Designing a helical minibinder against a Syntrophaceae thioredoxin

A proline set within a helix marked this site on thioredoxin from Syntrophaceae. Arginines, glutamines and a lysine shared its helix, while the target's N-terminal segment offered valines, leucines and an alanine.

Target sequence: MDVNQNELRKLAVVTPGLETQSEADFRKALSGGKPMVVDFGSNSCIPCRQLRPVLQTIRKDYAGKLEVLIIDIRNNQKLAAEYQIQMIPTVVFFDPAGKEVFRHQGFMSEEKVKDQLTKMRVV

Starting binder, 88 residues: NLLSEAELEAIRRRLNRLIREALEILKREQKAGVASASEDFQIILRYYEWYNGERRAYKRGEIDADRAAEPALEAIRFLERLLRERRQ

Backbone model:
Amino acid sequence: MDVNQNELRKLAVVTPGLETQSEADFRKALSGGKPMVVDFGSNSCIPCRQLRPVLQTIRKDYAGKLEVLIIDIRNNQKLAAEYQIQMIPTVVFFDPAGKEVFRHQGFMSEEKVKDQLTKMRVV
Amino acid sequence: NLLSEAELEAIRRRLNRLIREALEILKREQKAGVASASEDFQIILRYYEWYNGERRAYKRGEIDADRAAEPALEAIRFLERLLRERRQ
């Protein structure tokens, strides 16, 4: 028997809007001494929406070891321009010193995200 | 594509079974005031919304079975870890 999606939606509603972060959050995390994964995207972009649960899973799995931010480019155009975001979603990986070390354009599976984190020695 | 119709159906049944198991645990945690339960509900919801959208596209002939299964397989991976953690 299939799960009722509307019932699940009612259970999930607690803090709307907490899924995206501000430029201030980005700057704080960038200087925070941990590696960081940043998704530049938009709610109006289908593959961007598909990426969000993947990144939420990564954030949970790597709590305390990794910062994971989801940035809406419509509200952060200057930041997106600074990092030359030309298509969405774009996932950018930063080392603990705040240096960009890798980026991927388009949807990125949990497996691919974890593979990249392993290359960065994020346990 | 590599997945048969029967395999896709089996994945759907597995996904729904795992969601039900997780929801039983998360509902109890929510009643007990465990703050992280809300985040887990949200993760499950987003996977299920993605899956249902892809399933409809598959039924319309717009995508193949492998693509239609992708959100379910991602969700199953998350759900299995969630259930394993709660059973320990």

Each step made one or more replacements in the running best and was judged against it. All structures were predicted, and every outcome came from comparing modelled interfaces rather than from measurement.

1. L45Y, in the binder's second helix, came out ahead of the starting design in the prediction. Leucine had rested against target L8, R9 and A12, and tyrosine kept those contacts while also reaching Q5. The broader ring probably covered this target helix better, enough to offset a lost salt bridge between binder E49 and target R9. The variant became the running best.

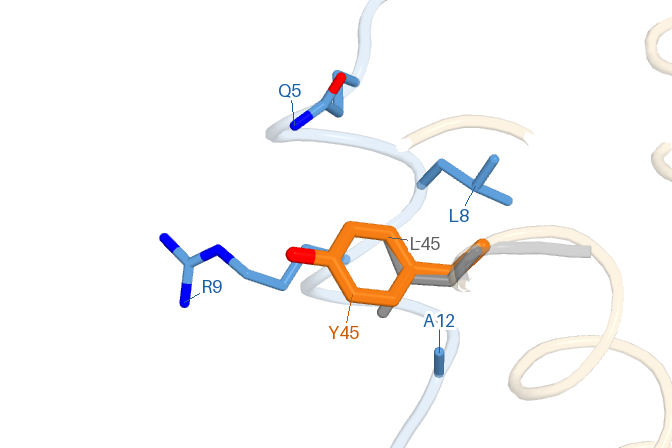
L45Y beside target Q5, L8, R9 and A12, with the old side chain gray, the new one orange and target residues blue. Each close-up shows one of several predicted models, with close polar atoms joined by dashes; a bond that most other predictions lack is treated as absent in the text.

2. R46L, one position along, left the modelled interaction about unchanged. Arginine had touched the target's helical proline, P53, and hydrogen-bonded to Q56. Leucine lay against target R52, P53 and Q56, and binder S38 picked up target T15. Added packing may have balanced the lost hydrogen bond. The running best retained R46.

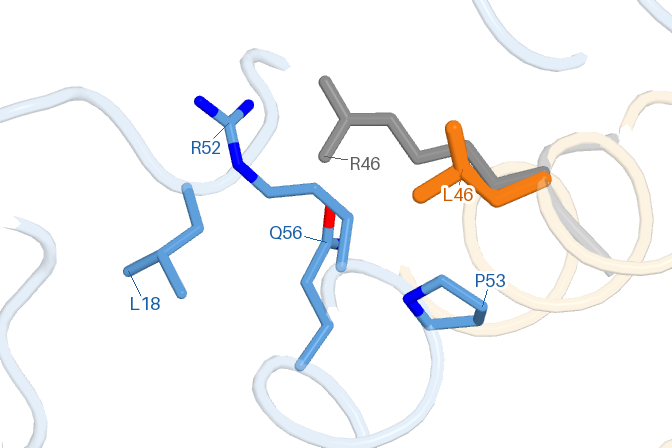
R46L near target L18, R52, P53 and Q56.

3. I43E, also in the second helix, was strongly disfavored by the calculation and was dropped. Isoleucine had leaned on target Q56, but the glutamate variant could not be placed reliably, so its contacts were unknown. Plausibly the position was too sheltered for a carboxylate, which is costly to remove from water.

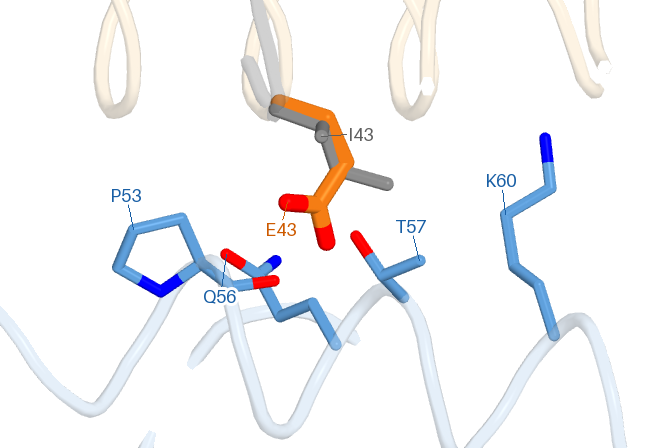
I43E laid onto the earlier design's pose, with target P53, Q56, T57 and K60.

4. With W50Y, further along that helix, the modelled interaction got weaker. Tryptophan had spanned target Q50 and F107. Tyrosine touched and hydrogen-bonded to Q50 but missed F107, and binder R46 lost its bond to target Q56. The phenol ring may have fitted this surface awkwardly, although neither lost contact was established as the cause. W50 stayed.

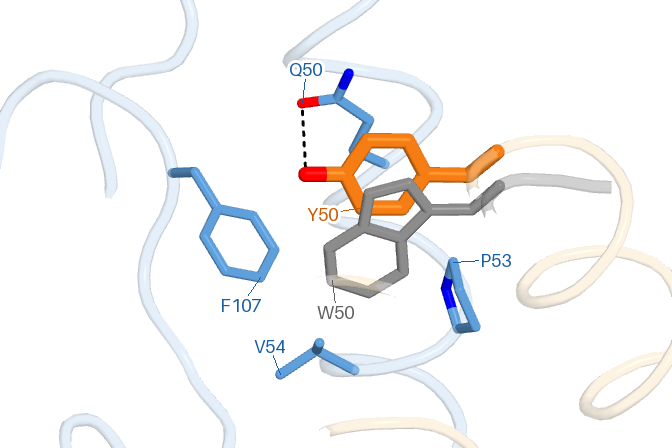
W50Y beside target Q50, P53, V54 and F107.

5. F78Y, in the third helix, came out behind in the prediction. Phenylalanine had only grazed target T57 and K60, whereas tyrosine settled against T57 and hydrogen-bonded to K60. These apparent gains did not explain the result, a reminder that a new hydrogen bond need not bring a net benefit. F78 was kept.

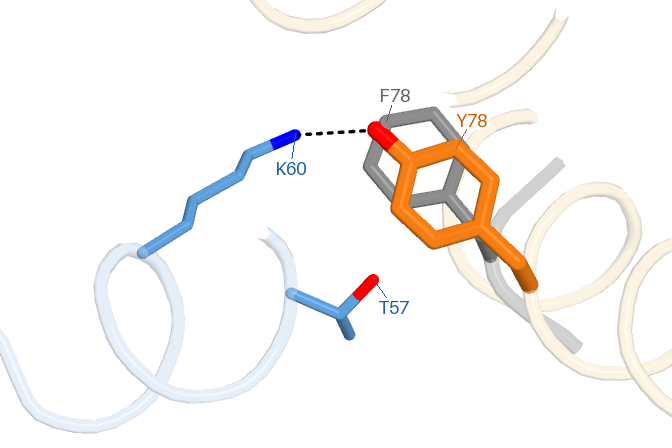
F78Y next to target T57 and K60.

6. F41I+Q42V, early in the second helix, made the design more likely to bind, by the model. Isoleucine preserved phenylalanine's contacts with target L11 and A12, while valine kept glutamine's contact with A12 and added V14. Binder Q30 gained a hydrogen bond to the target L11 backbone, and binder F78 met target K60. Meanwhile, binder I44 eased away from target L8, and binder R46 lost its bond to target Q56. Compact, branched side chains seemed to suit this nonpolar stretch, though neither replacement could be credited alone. Both were carried forward.

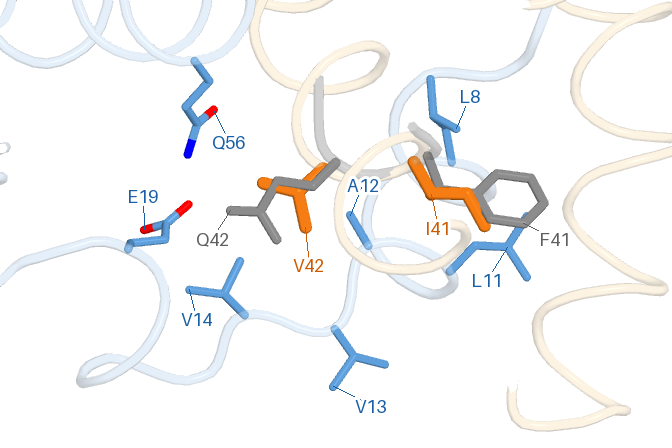
F41I+Q42V among target residues including L11, A12, V13 and V14.

7. R46H fell far behind in the prediction and was discarded. In the running best, arginine now formed a salt bridge with target E19, despite the nearby positive charge of target R52. Histidine kept only the contact with target P53. Binder I44 regained target L8, but binder V42, Y47 and F78 lost their respective contacts with target V14, T57 and K60. Shorter and usually neutral, histidine probably could not replace the salt bridge, which had not been there to lose in step 2.

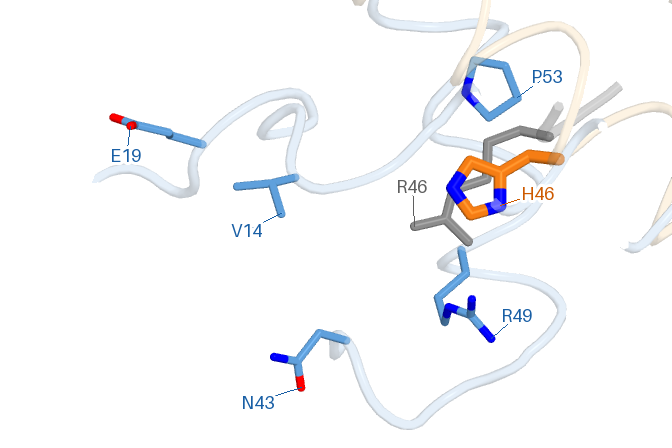
R46H near target V14, E19, R49 and P53.

8. I43E, tried on the updated running best, made the design far less likely to bind, by the model. Isoleucine had still rested on target Q56, and glutamate again left no dependable arrangement of the complex. Changing the neighbors had not rescued it, suggesting a problem with glutamate at this position itself. I43 remained.

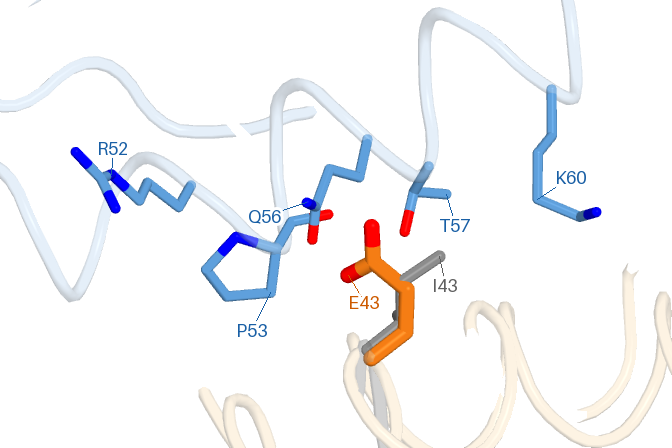
I43E superimposed on the earlier design's pose, with target R52, P53, Q56, T57 and K60.

9. The calculation heavily disfavored R46I+E74A, and neither replacement was kept. Isoleucine touched target P53 but gave up the bridge to E19. In the third helix, alanine removed a negative charge near target E110 and made no lasting contact. The second helix gained packing against target T15, L18 and P53 but lost V14, while binder Q30 and Y47 lost hydrogen bonds to target L11 and T57. The missing salt bridge was a likely contributor, as in step 7, although the effect of E74A was not isolated.

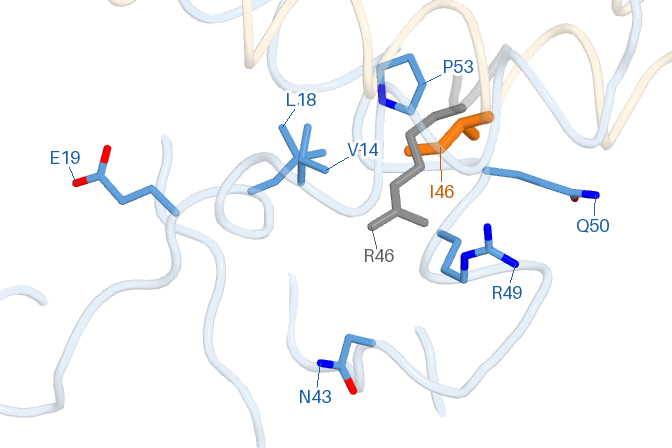
R46I among target residues including L18, E19, R49 and P53.

10. G53E, in the second helix, strengthened the modelled interaction and joined the running best. Glycine had made no consistent contact with the target. Glutamate formed a salt bridge with target R49 and a hydrogen bond to Q50, with no contact lost elsewhere. The gain probably came from giving an unused position the reach and charge to engage this polar patch.

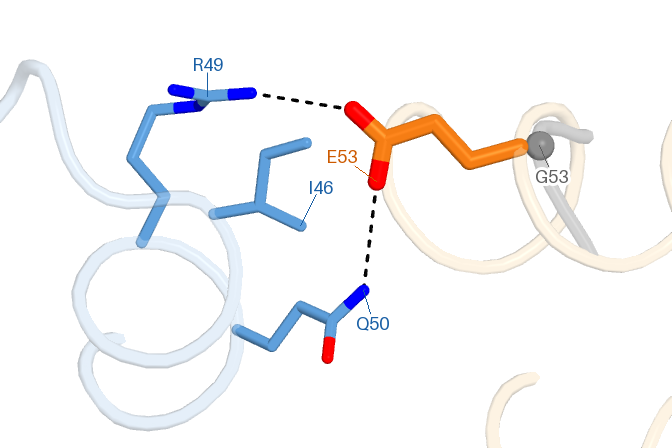
G53E beside target I46, R49 and Q50.

11. R20T+E49A came out behind in the prediction and was set aside. In the first helix, arginine had hydrogen-bonded to the target M1 backbone, whereas threonine merely brushed V3. Binder E49 had skimmed target Q5 and R49, and alanine skimmed only Q5. Binder Y45 and R46 regained contacts with target Q5 and Q56, but binder E53 lost its bridge to target R49. Either the backbone bond or that bridge might have accounted for the decline.

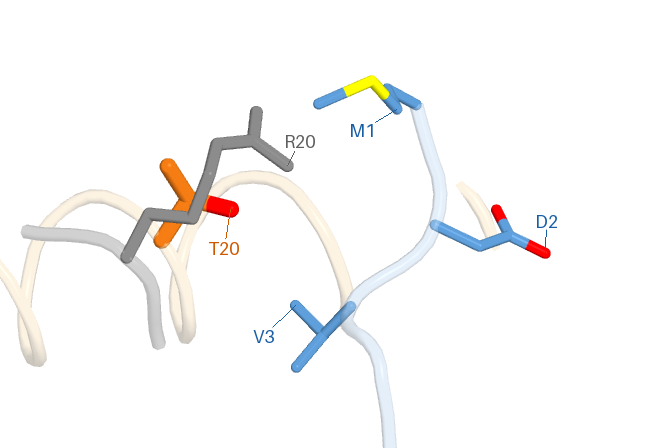
R20T near target M1, D2 and V3.

12. After V42A+I44F, in the second helix, the design was much less likely to bind, by the model. Valine had nestled among target A12, V14, L18 and E19, while isoleucine had scarcely reached L8. The variant yielded no trustworthy placement. Alanine may have left a gap, or phenylalanine may have crowded the interface, and the paired change could not distinguish these. Both were dropped.

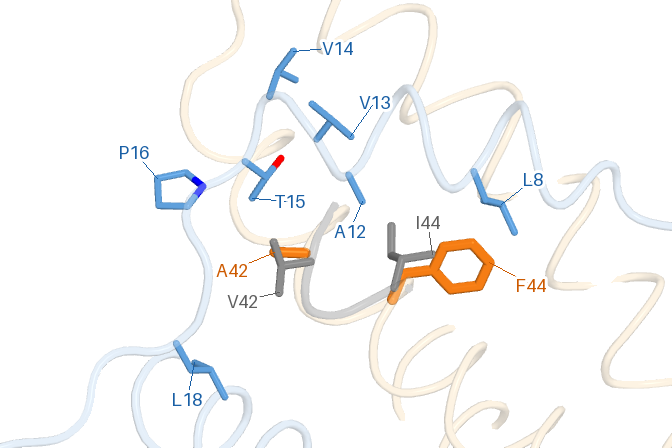
V42A+I44F among target residues including L8, A12, V14 and L18.

13. N16I, in the first helix, weakened the modelled interaction. Both side chains lay against target D2 and V3, but only asparagine hydrogen-bonded to the V3 backbone. Isoleucine's side chain has no polar group, so it probably left that backbone without a partner. N16 was retained.

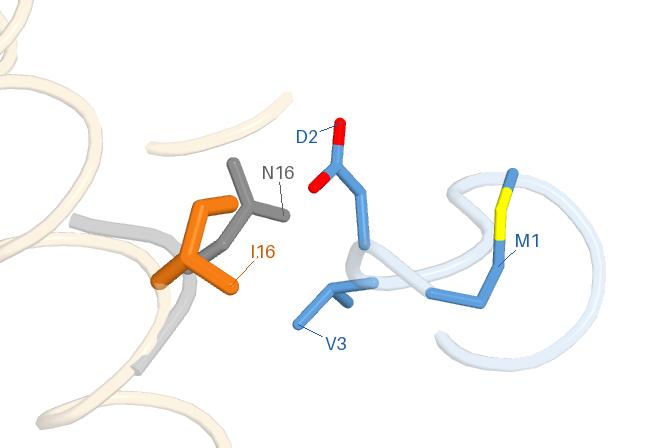
N16I beside target M1, D2 and V3.

14. I43F finished far behind in the prediction and was not adopted. Isoleucine had by now rested against both Q56 and K60 of the target, while phenylalanine gave no reliable complex to inspect. Taken with the glutamate results, this suggested that the position needed a suitable size and shape as well as nonpolar character.

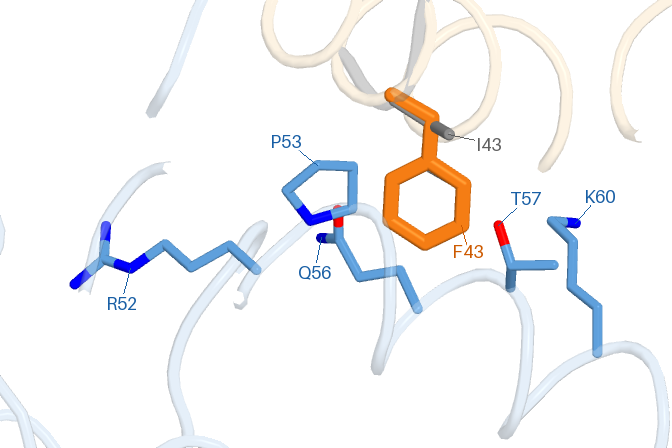
I43F laid onto the earlier design's pose, with target R52, P53, Q56, T57 and K60.

15. E49I was disfavored by the calculation, so E49 stayed. Glutamate had lightly touched target Q5 and R49, and isoleucine only grazed Q5. As in step 11, binder R46 gained a bond to target Q56 while binder E53 lost its bridge to target R49. The repetition suggested that binder E49 helped indirectly, perhaps by drawing that target arginine within reach of E53.

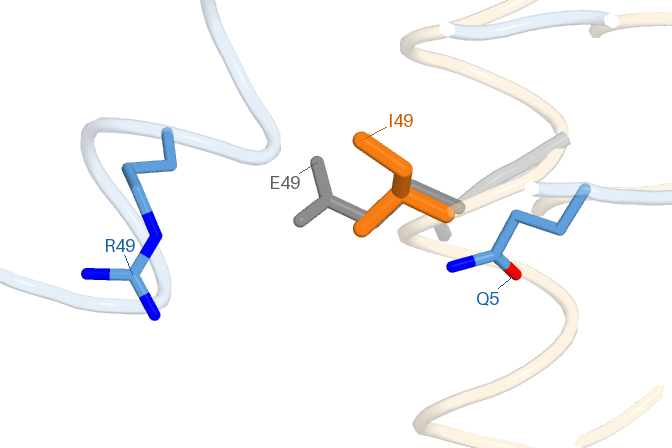
E49I next to target Q5 and R49.

16. With Q30E, in the first helix, the modelled interaction got much weaker. Glutamine had hydrogen-bonded to the target L11 backbone, but glutamate held no stable contact, and binder Y47 also lost its bond to target T57. An amide can donate a hydrogen bond to a backbone carbonyl and a carboxylate cannot, which may explain why so similar a shape fared so differently. Q30 was kept.

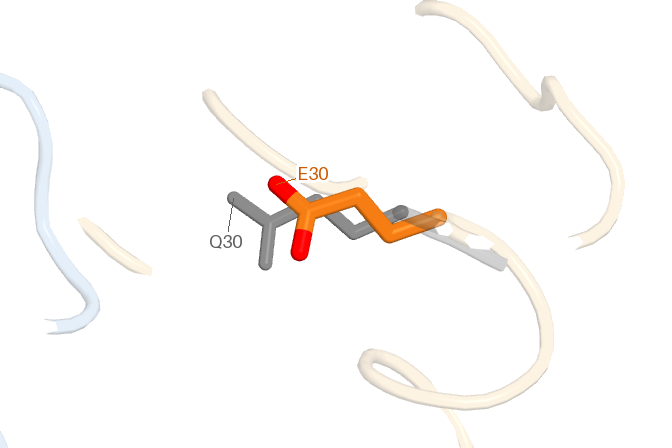
Q30E with the old binder laid onto the new pose and no target residue close enough to draw.

17. W50N+E54T, in the second helix, came out about level in the prediction, leaving the running best unchanged. Tryptophan had covered target Q50, V54 and F107. Asparagine kept Q50 and hydrogen-bonded to the target R49 backbone, while either residue at binder position 54 only brushed Q50. The new bond may have compensated for the lost packing, though E54T could also have contributed. Binder Y47 again lost its bond to target T57, suggesting that this loss alone had not caused the earlier large declines.

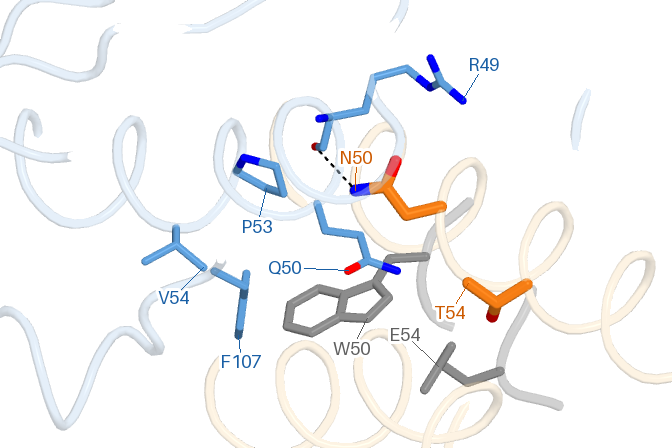
W50N+E54T near target R49, Q50, P53, V54 and F107.

The overall best was the design from step 10, carrying F41I+Q42V+L45Y+G53E. It came out far ahead of the start in the prediction, with a confidently modelled interface.

Final sequence: NLLSEAELEAIRRRLNRLIREALEILKREQKAGVASASEDIVIIYRYYEWYNEERRAYKRGEIDADRAAEPALEAIRFLERLLRERRQ

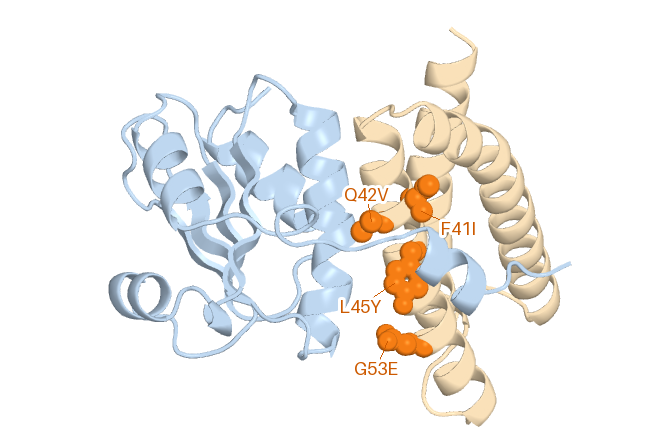
The whole final complex, with the target pale blue, the binder pale orange and side chains that differ from the start as orange spheres.

The predictions favored an interface carried mainly by the binder's second helix. Its packing relied on branched nonpolar side chains, with the I41 and V42 pair over target L11, A12 and V14 and I43 against target Q56 and K60, and on the Y45 ring across target L8, R9 and A12. Complementary charges were favored alongside: binder R46 for target E19, and binder E53 for target R49, apparently supported by binder E49. On the first helix, the preferred side chains at 16 and 30 were amides that bonded to the target backbone.

The calculation argued against glutamate or an aromatic ring at binder position 43, a carboxylate at 30, isoleucine at 16 or 49, the V42A+I44F pair, and replacing R46 while it bridged to target E19. Position 50 accepted tryptophan or, together with E54T, asparagine, but tyrosine was disfavored there and at 78 despite its added hydrogen bonds.